Q: A lysine on one of the target's helices lies against both CDR1 and CDR3 of the binder. What are these proteins?

A: The target is an XRE-family DNA-binding transcriptional regulator from Flavobacteriaceae, possibly just one domain of it: MNIIRLKEVLKKKGVTGKELAEKVGVTAGSISNISNGSIPRSETLVKIAQALDVDIRELFVSTKKNKTDNEKLKDAVRNIQEVISSNE

The binder is a 124-residue nanobody, numbered sequentially along its chain, and starts as: QVQLVESGGGLVQAGGSLRLSCAASRRAFVLAPMAWFRQAPGKEREFVAKIGASGGTTTYGDSVKGRFTISRDNAEYLVYLQMDSLKPEDTAVYYCAALDFSYGPSGRTYRTYWGQGTQVTVSS

Here is the predicted structure of the unmutated complex.
Amino acid sequence: MNIIRLKEVLKKKGVTGKELAEKVGVTAGSISNISNGSIPRSETLVKIAQALDVDIRELFVSTKKNKTDNEKLKDAVRNIQEVISSNE
Amino acid sequence: QVQLVESGGGLVQAGGSLRLSCAASRRAFVLAPMAWFRQAPGKEREFVAKIGASGGTTTYGDSVKGRFTISRDNAEYLVYLQMDSLKPEDTAVYYCAALDFSYGPSGRTYRTYWGQGTQVTVSS
Repeated sequence: MNIIRLKEVLKKKGVTGKELAEKVGVTAGSISNISNGSIPRSETLVKIAQALDVDIRELFVSTKKNKTDNEKLKDAVRNIQEVISSNE
Repeated sequence: QVQLVESGGGLVQAGGSLRLSCAASRRAFVLAPMAWFRQAPGKEREFVAKIGASGGTTTYGDSVKGRFTISRDNAEYLVYLQMDSLKPEDTAVYYCAALDFSYGPSGRTYRTYWGQGTQVTVSS
């Protein structure tokens, strides 16, 4: 199972694996292996995220569901109610 | 090959606006934070604005906050500086800069590449 989104992030940013490898100081082969699901050391992940100017969490697939519009509305209503109550 | 070419400078009345452009080579632009600096005669070069490689993070010098806006077009390798509410003290040569990072044997190495500059003159 590949939990790394590096191939997708590189495509979205129009950046080649070779260009990223040069910025990070690793081989292009290392970047290819990571794109195919190899999990590098944390130091390498941080360098990749910094070079791409993204939050490190963007390099991983999400394990959580996105909130629905209804759930977003419920959260907004609760926050308003909490503000009103604190002013009373 | 690293190239940065500014354009859009000129003469403008106080209170007016100008938009500066910086055309960059791919090598200067890809994965690089970009910045604008300015230098008035007899003064040191002053930081104006910086934008992260993704375009999401911007930082401004105190003297230009709220008046200037930096942006980038990553598809065309362009950086812009929108300058509004211009004042005579904004008169300077404006420089585009690429803030390059790489990892070498001793850790992260920094290099700044500079354009040739474009003159902005704000008359009262």

That lysine is the target's K23. Every structure and every change in binding here is a computed prediction, not a measurement. Edits are always to the nanobody and are judged against the template, the best design so far.

Q: Tell me if T57->S compromises binding.

A: No, predicted binding is about the same. Neither threonine nor serine at this CDR2 position steadily touches the target, so the lost methyl probably matters little. The template keeps T57.

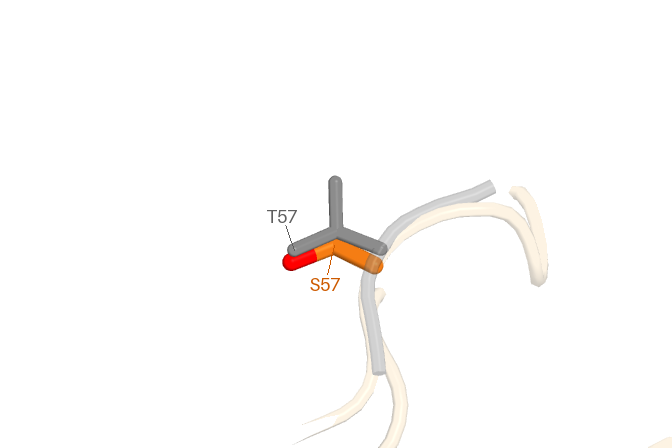
T57->S, with the old side chain gray and the new one orange; target residues, blue in these close-ups, are too distant to appear. Throughout, dashed lines are the polar contacts of just the one model drawn; the text counts only contacts that most of the models share.

Q: Does the variant with L31->I and L99->E hold the target more tightly?

A: Seemingly not; its predicted grip loosens sharply, with no reliable pose. L31 in CDR1 nestles against the target's V15, L20, K23 and L52, a largely hydrophobic patch. L99 in CDR3 has no steady target contact.

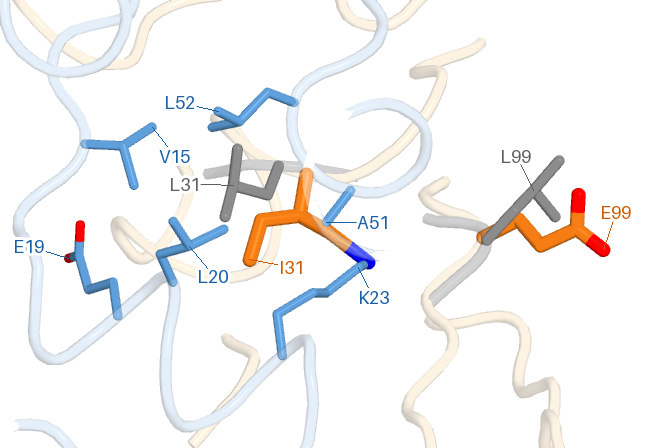
L31->I and L99->E, with target V15, L20, K23 and L52.

Q: What's L31->I alone likely to do to binding?

A: Likely diminish it, and the pose is again uncertain. Isoleucine branches nearer the backbone than leucine, which may suit the patch poorly. The drop is smaller than the pair's, so L99->E apparently adds harm of its own.

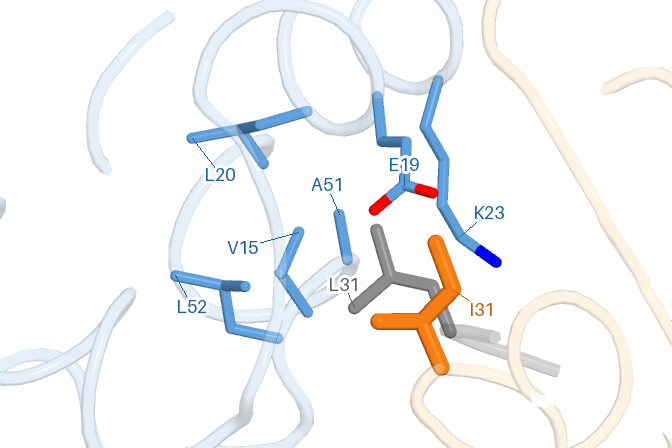
L31->I beside target V15, L20, K23 and L52.

Q: Would G55->T hurt how this binder sticks?

A: Yes, it's predicted to hurt, leaving the placement unclear. G55 in CDR2 only grazes the target's D53, so contacts explain little. The loop may need glycine's backbone freedom.

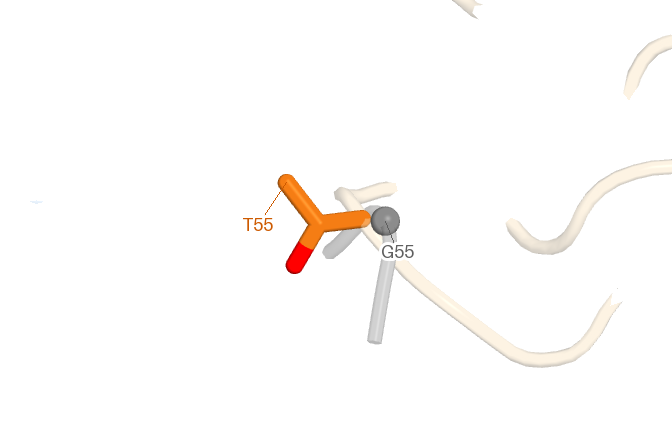
G55->T, with no target residue near enough to draw.

Q: Consider R26->M with G52->A. Does that raise, lower or preserve binding?

A: Lowers it, by prediction, and no dependable pose emerges. R26 in CDR1 forms a salt bridge with target E19 and hydrogen-bonds to target G14's backbone; methionine's side chain can do neither. G52 in CDR2 just brushes target D53. Either edit could contribute.

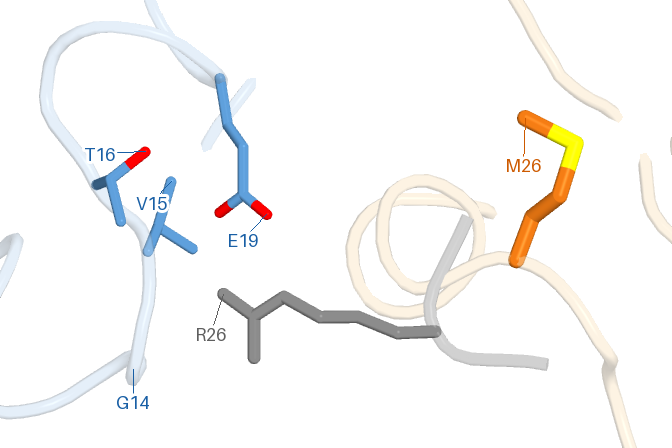
R26->M near target G14 and E19.

Q: Tell me if A28->T with Y103->F compromises binding.

A: It doesn't; it strengthens predicted binding, and both edits enter the template. Position 28 in CDR1 has no steady contact either way. In CDR3, F103 gives up tyrosine's hydrogen bond to target Q50 but still lies against target V24 and K47 and keeps its backbone bond to K23. The binder's F101 also reaches target A51. The hydroxyl looks dispensable, though neither edit can be credited alone.

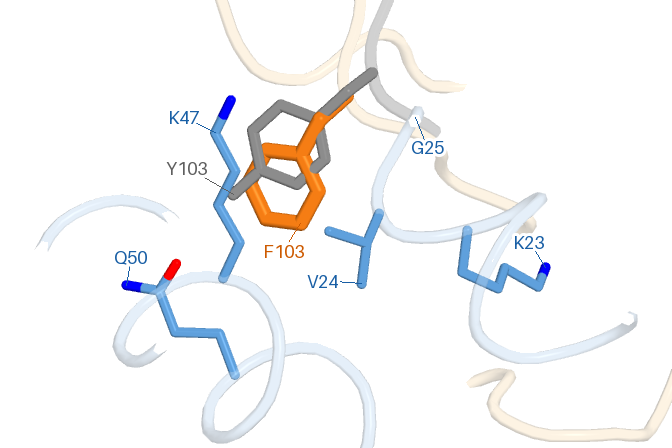
Y103->F among target K23, V24, K47 and Q50.

Q: Does the variant with V30->H and R108->S hold on more tightly?

A: Seemingly not; the modelled grip is far looser and the pose unresolved. In the template, V30 of CDR1 rests on target E19, while R108 of CDR3 skims target Q50. The effects of the two edits can't be separated.

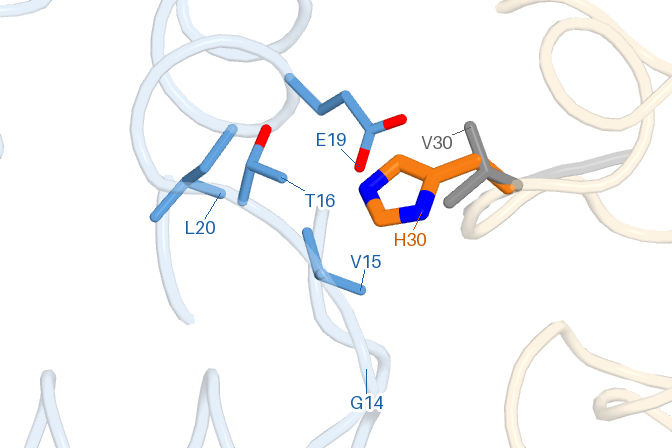
V30->H laid onto the template's pose, near target V15 and E19.

Q: What are F101->H and F103->D likely to do to binding?

A: Likely diminish it. Both CDR3 positions keep their backbone hydrogen bonds to target K23, but H101 loses target A51, and D103 loses K47 while still touching V24. Polar replacements plausibly cover this surface less well than phenyl rings.

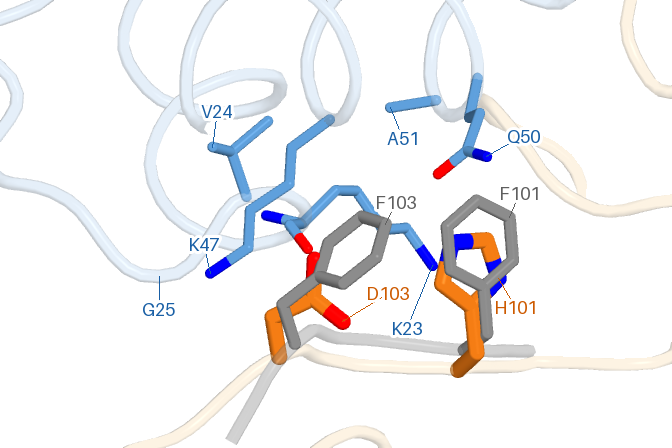
F101->H and F103->D, with target K23, V24, K47 and A51.

Q: Would L31->I hurt on the current template?

A: Yes, it's predicted to hurt here too. I31 touches target V15 and K23 and adds a backbone hydrogen bond to K23, but loses L20 and L52. Its neighbour V30 shifts from target E19 to V15. Isoleucine seems to fill the patch less completely.

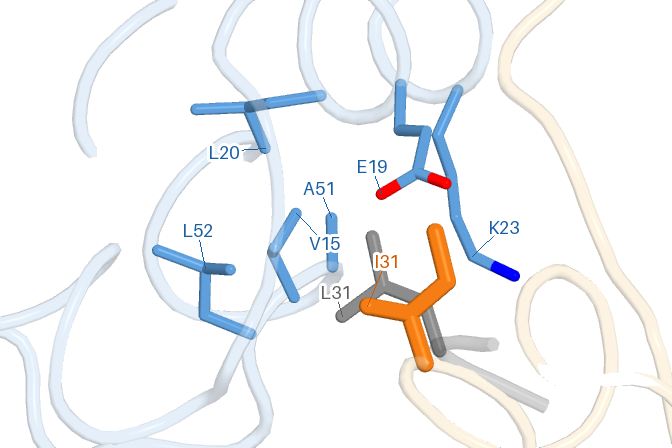
L31->I with target V15, L20, K23 and L52.

Q: Consider L31->N with S102->G. Does that raise, lower or preserve binding?

A: Lowers it greatly in the prediction, with no trustworthy pose. Asparagine brings a polar amide to the hydrophobic patch, and glycine removes the side chain from a CDR3 residue that leans on target K23. Both could be costly.

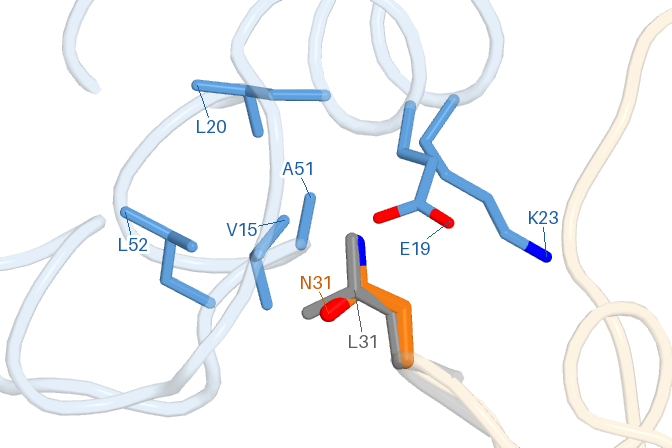
L31->N laid onto the template's pose, beside target V15, L20 and L52.

Q: Tell me if L31->F compromises binding.

A: It doesn't; predicted binding strengthens, and F31 joins the template. The ring keeps target V15, L20 and K23, gives up L52, and adds E19 and A51. The binder's V30 leaves E19, while F103 gains target A51 and R108 settles against Q50. A broader, flat side chain seems to span the patch better.

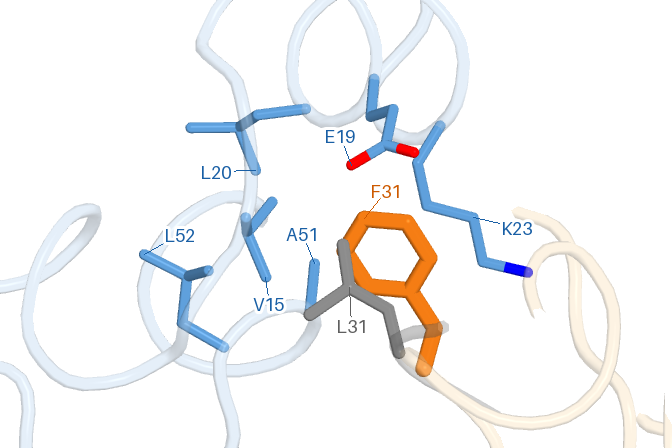
L31->F with target V15, E19, L20, K23 and A51.

Q: Does the variant with G52->A and F101->S hold on more tightly?

A: Seemingly not; the predicted grip loosens greatly and the pose shifts. A52, like glycine, hardly meets target D53. S101 keeps the backbone bond to target K23 but no longer packs against K23 or A51. F103 also loses A51, and R108 loses target Q50. New contacts, V30 with target V15 and a backbone bond from F103 to K23, don't compensate. The missing ring is a plausible cause, though it isn't isolated.

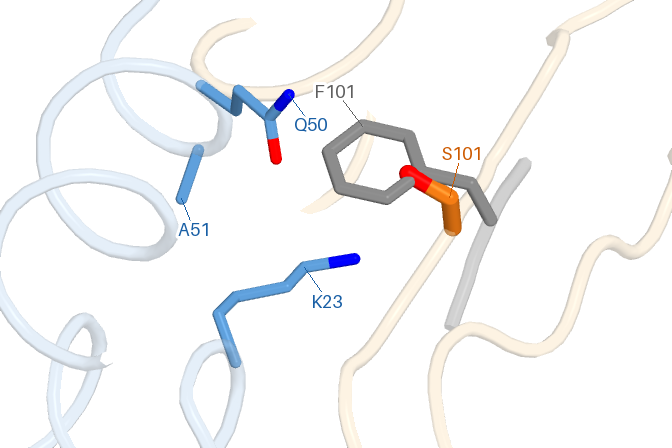
F101->S near target K23, Q50 and A51.

Q: What's R26->N likely to do to binding?

A: Likely diminish it severely, leaving the docking in doubt. Asparagine is short and neutral, so it can't form the salt bridge to target E19 and may not reach G14's backbone. Arginine's length and charge both seem useful.

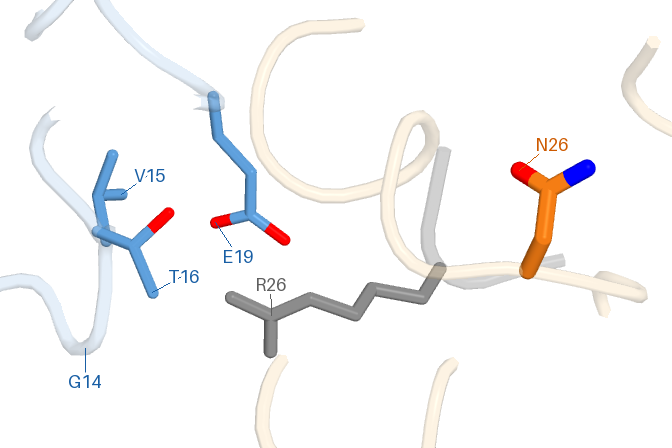
R26->N near target G14 and E19.

Q: Would D100->N hurt how this binder sticks?

A: No, it should help, according to the prediction, and the template takes N100. This CDR3 residue loses its salt bridge with target K23 and has no steady contact left, while F101 loses target A51. The contacts don't explain the gain.

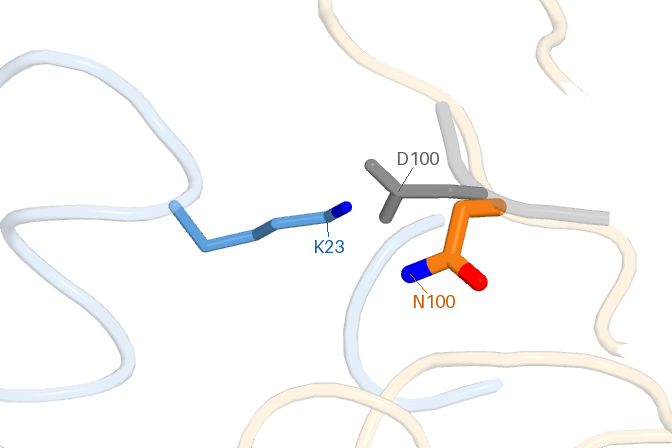
D100->N beside target K23.

Q: Consider F103->E. Does it raise, lower or preserve binding?

A: Lowers predicted binding by a large margin. F103 covers target K23, V24, K47, Q50 and A51, whereas glutamate retains only V24 and K47, with no salt bridge to either lysine. F101 regains A51 and R108 hydrogen-bonds to Q50, but that isn't enough. This spot appears to want a nonpolar face more than a complementary charge.

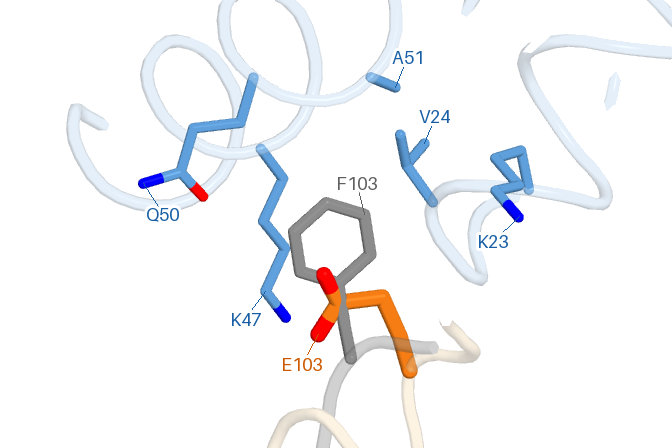
F103->E among target K23, V24, K47, Q50 and A51.

Q: Tell me if G52->S with A53->F compromises binding.

A: It doesn't; modelled binding strengthens, and both CDR2 edits are carried forward. The binder's S52 adds a hydrogen bond to target D53. Its F53 keeps alanine's packing and backbone bond with that aspartate and extends onto target V15 and L52, while R108 releases Q50. The hydroxyl, the ring or both may be responsible.

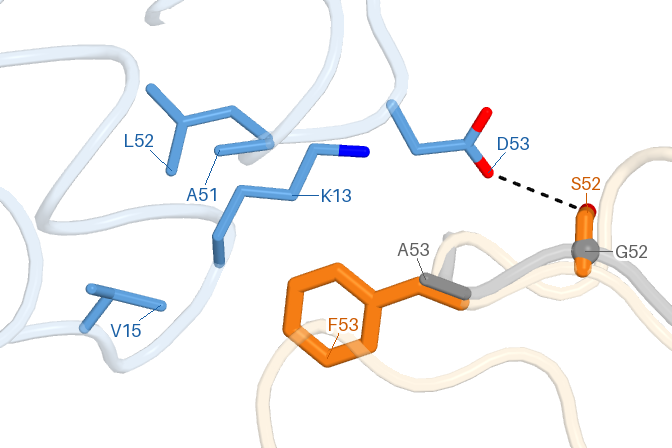
G52->S and A53->F, with target V15, L52 and D53.

Q: Does the variant with F31->V and N100->S hold on more tightly?

A: Seemingly not; its computed grip is much weaker, with no convincing pose. Valine is small and branches like isoleucine, so it probably can't span target V15 to A51 as F31 does. N100 has no steady contact to lose, but its edit may still matter.

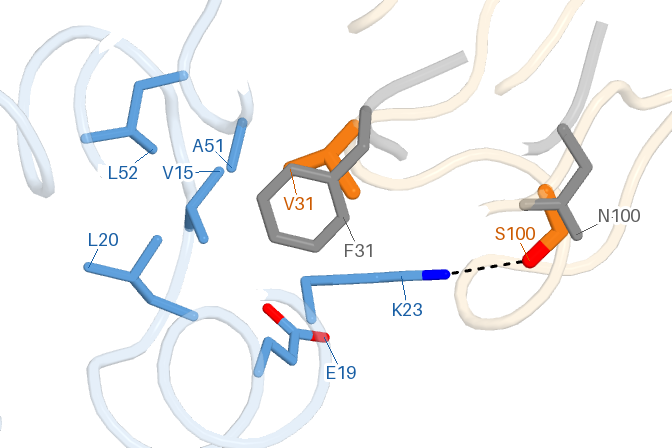
F31->V and N100->S, with target V15, L20, K23 and A51.

Q: What's F31->W likely to do to binding?

A: Likely diminish it greatly. W31 keeps phenylalanine's contacts and adds target L52, and the binder's F53, F101 and R108 gain target K13, A51 and Q50, respectively. However, S52 loses its hydrogen bond to target D53, and F53 and S54 lose their backbone bonds to it. The larger ring may push CDR2 out of position.

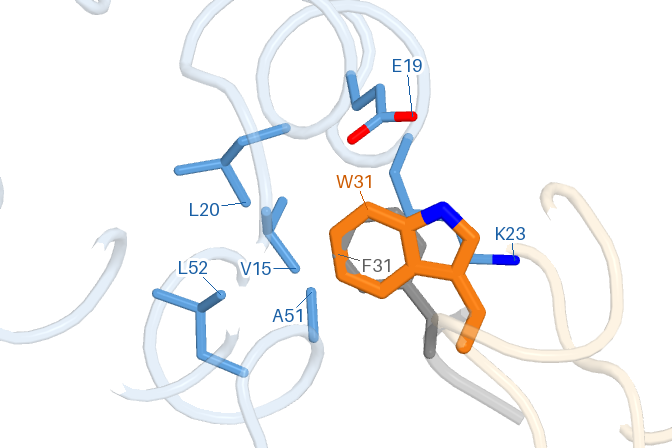
F31->W with target V15, L20, K23, A51 and L52.

Q: Would N100->R with F101->L hurt how this binder sticks?

A: Yes, it's predicted to hurt badly, and the pose can't be trusted. Arginine puts a positive charge near target K23, and leucine replaces the ring lying against that lysine. Repulsion, poorer packing or both could explain it.

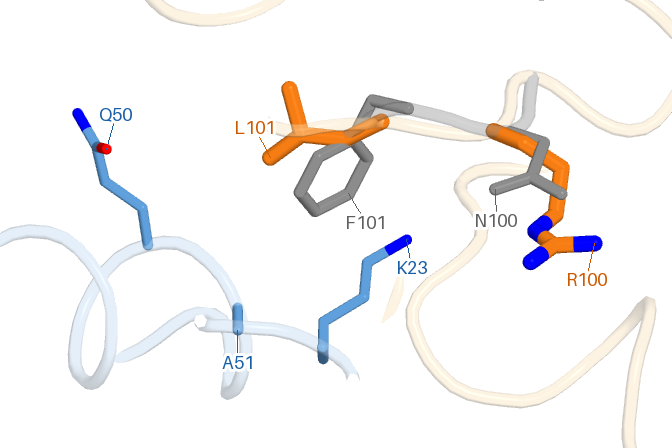
N100->R and F101->L laid onto the template's pose, near target K23, Q50 and A51.

Q: Which design comes out best?

A: The one carrying A28->T, L31->F, G52->S, A53->F, D100->N and Y103->F. It is predicted to bind far better than the start, with a confidently modelled interface: QVQLVESGGGLVQAGGSLRLSCAASRRTFVFAPMAWFRQAPGKEREFVAKISFSGGTTTYGDSVKGRFTISRDNAEYLVYLQMDSLKPEDTAVYYCAALNFSFGPSGRTYRTYWGQGTQVTVSS

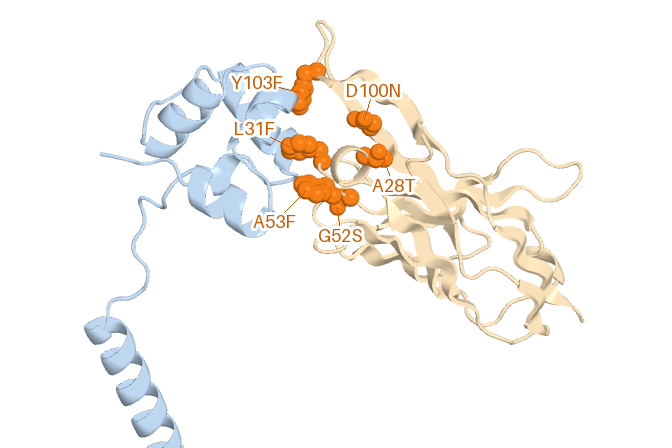
The whole final complex, target pale blue and nanobody pale orange, with side chains that differ from the start as orange spheres.

Q: What does this target want from a binder?

A: The predictions favor phenyl rings on its nonpolar surfaces: F31 on target V15, L20 and A51, F101 against K23, and F103 across V24, K47 and A51. F53 extends that cover to target L52, though it only appears together with S52.

Polar anchors flank the rings. The binder's R26 holds target E19 and G14, R27 pairs with target E22, and S52, S54 and F53's backbone hydrogen-bond to target D53. Position 100 does better with neutral asparagine than with aspartate, despite the lost salt bridge.

The predictions argue against isoleucine or tryptophan at 31, acidic residues at 103, threonine at 55 and giving up R26. Paired edits also caution against small or polar residues at 31 and losing the ring at 101. Added packing seems worthwhile only while CDR2 keeps its hold on the target's D53.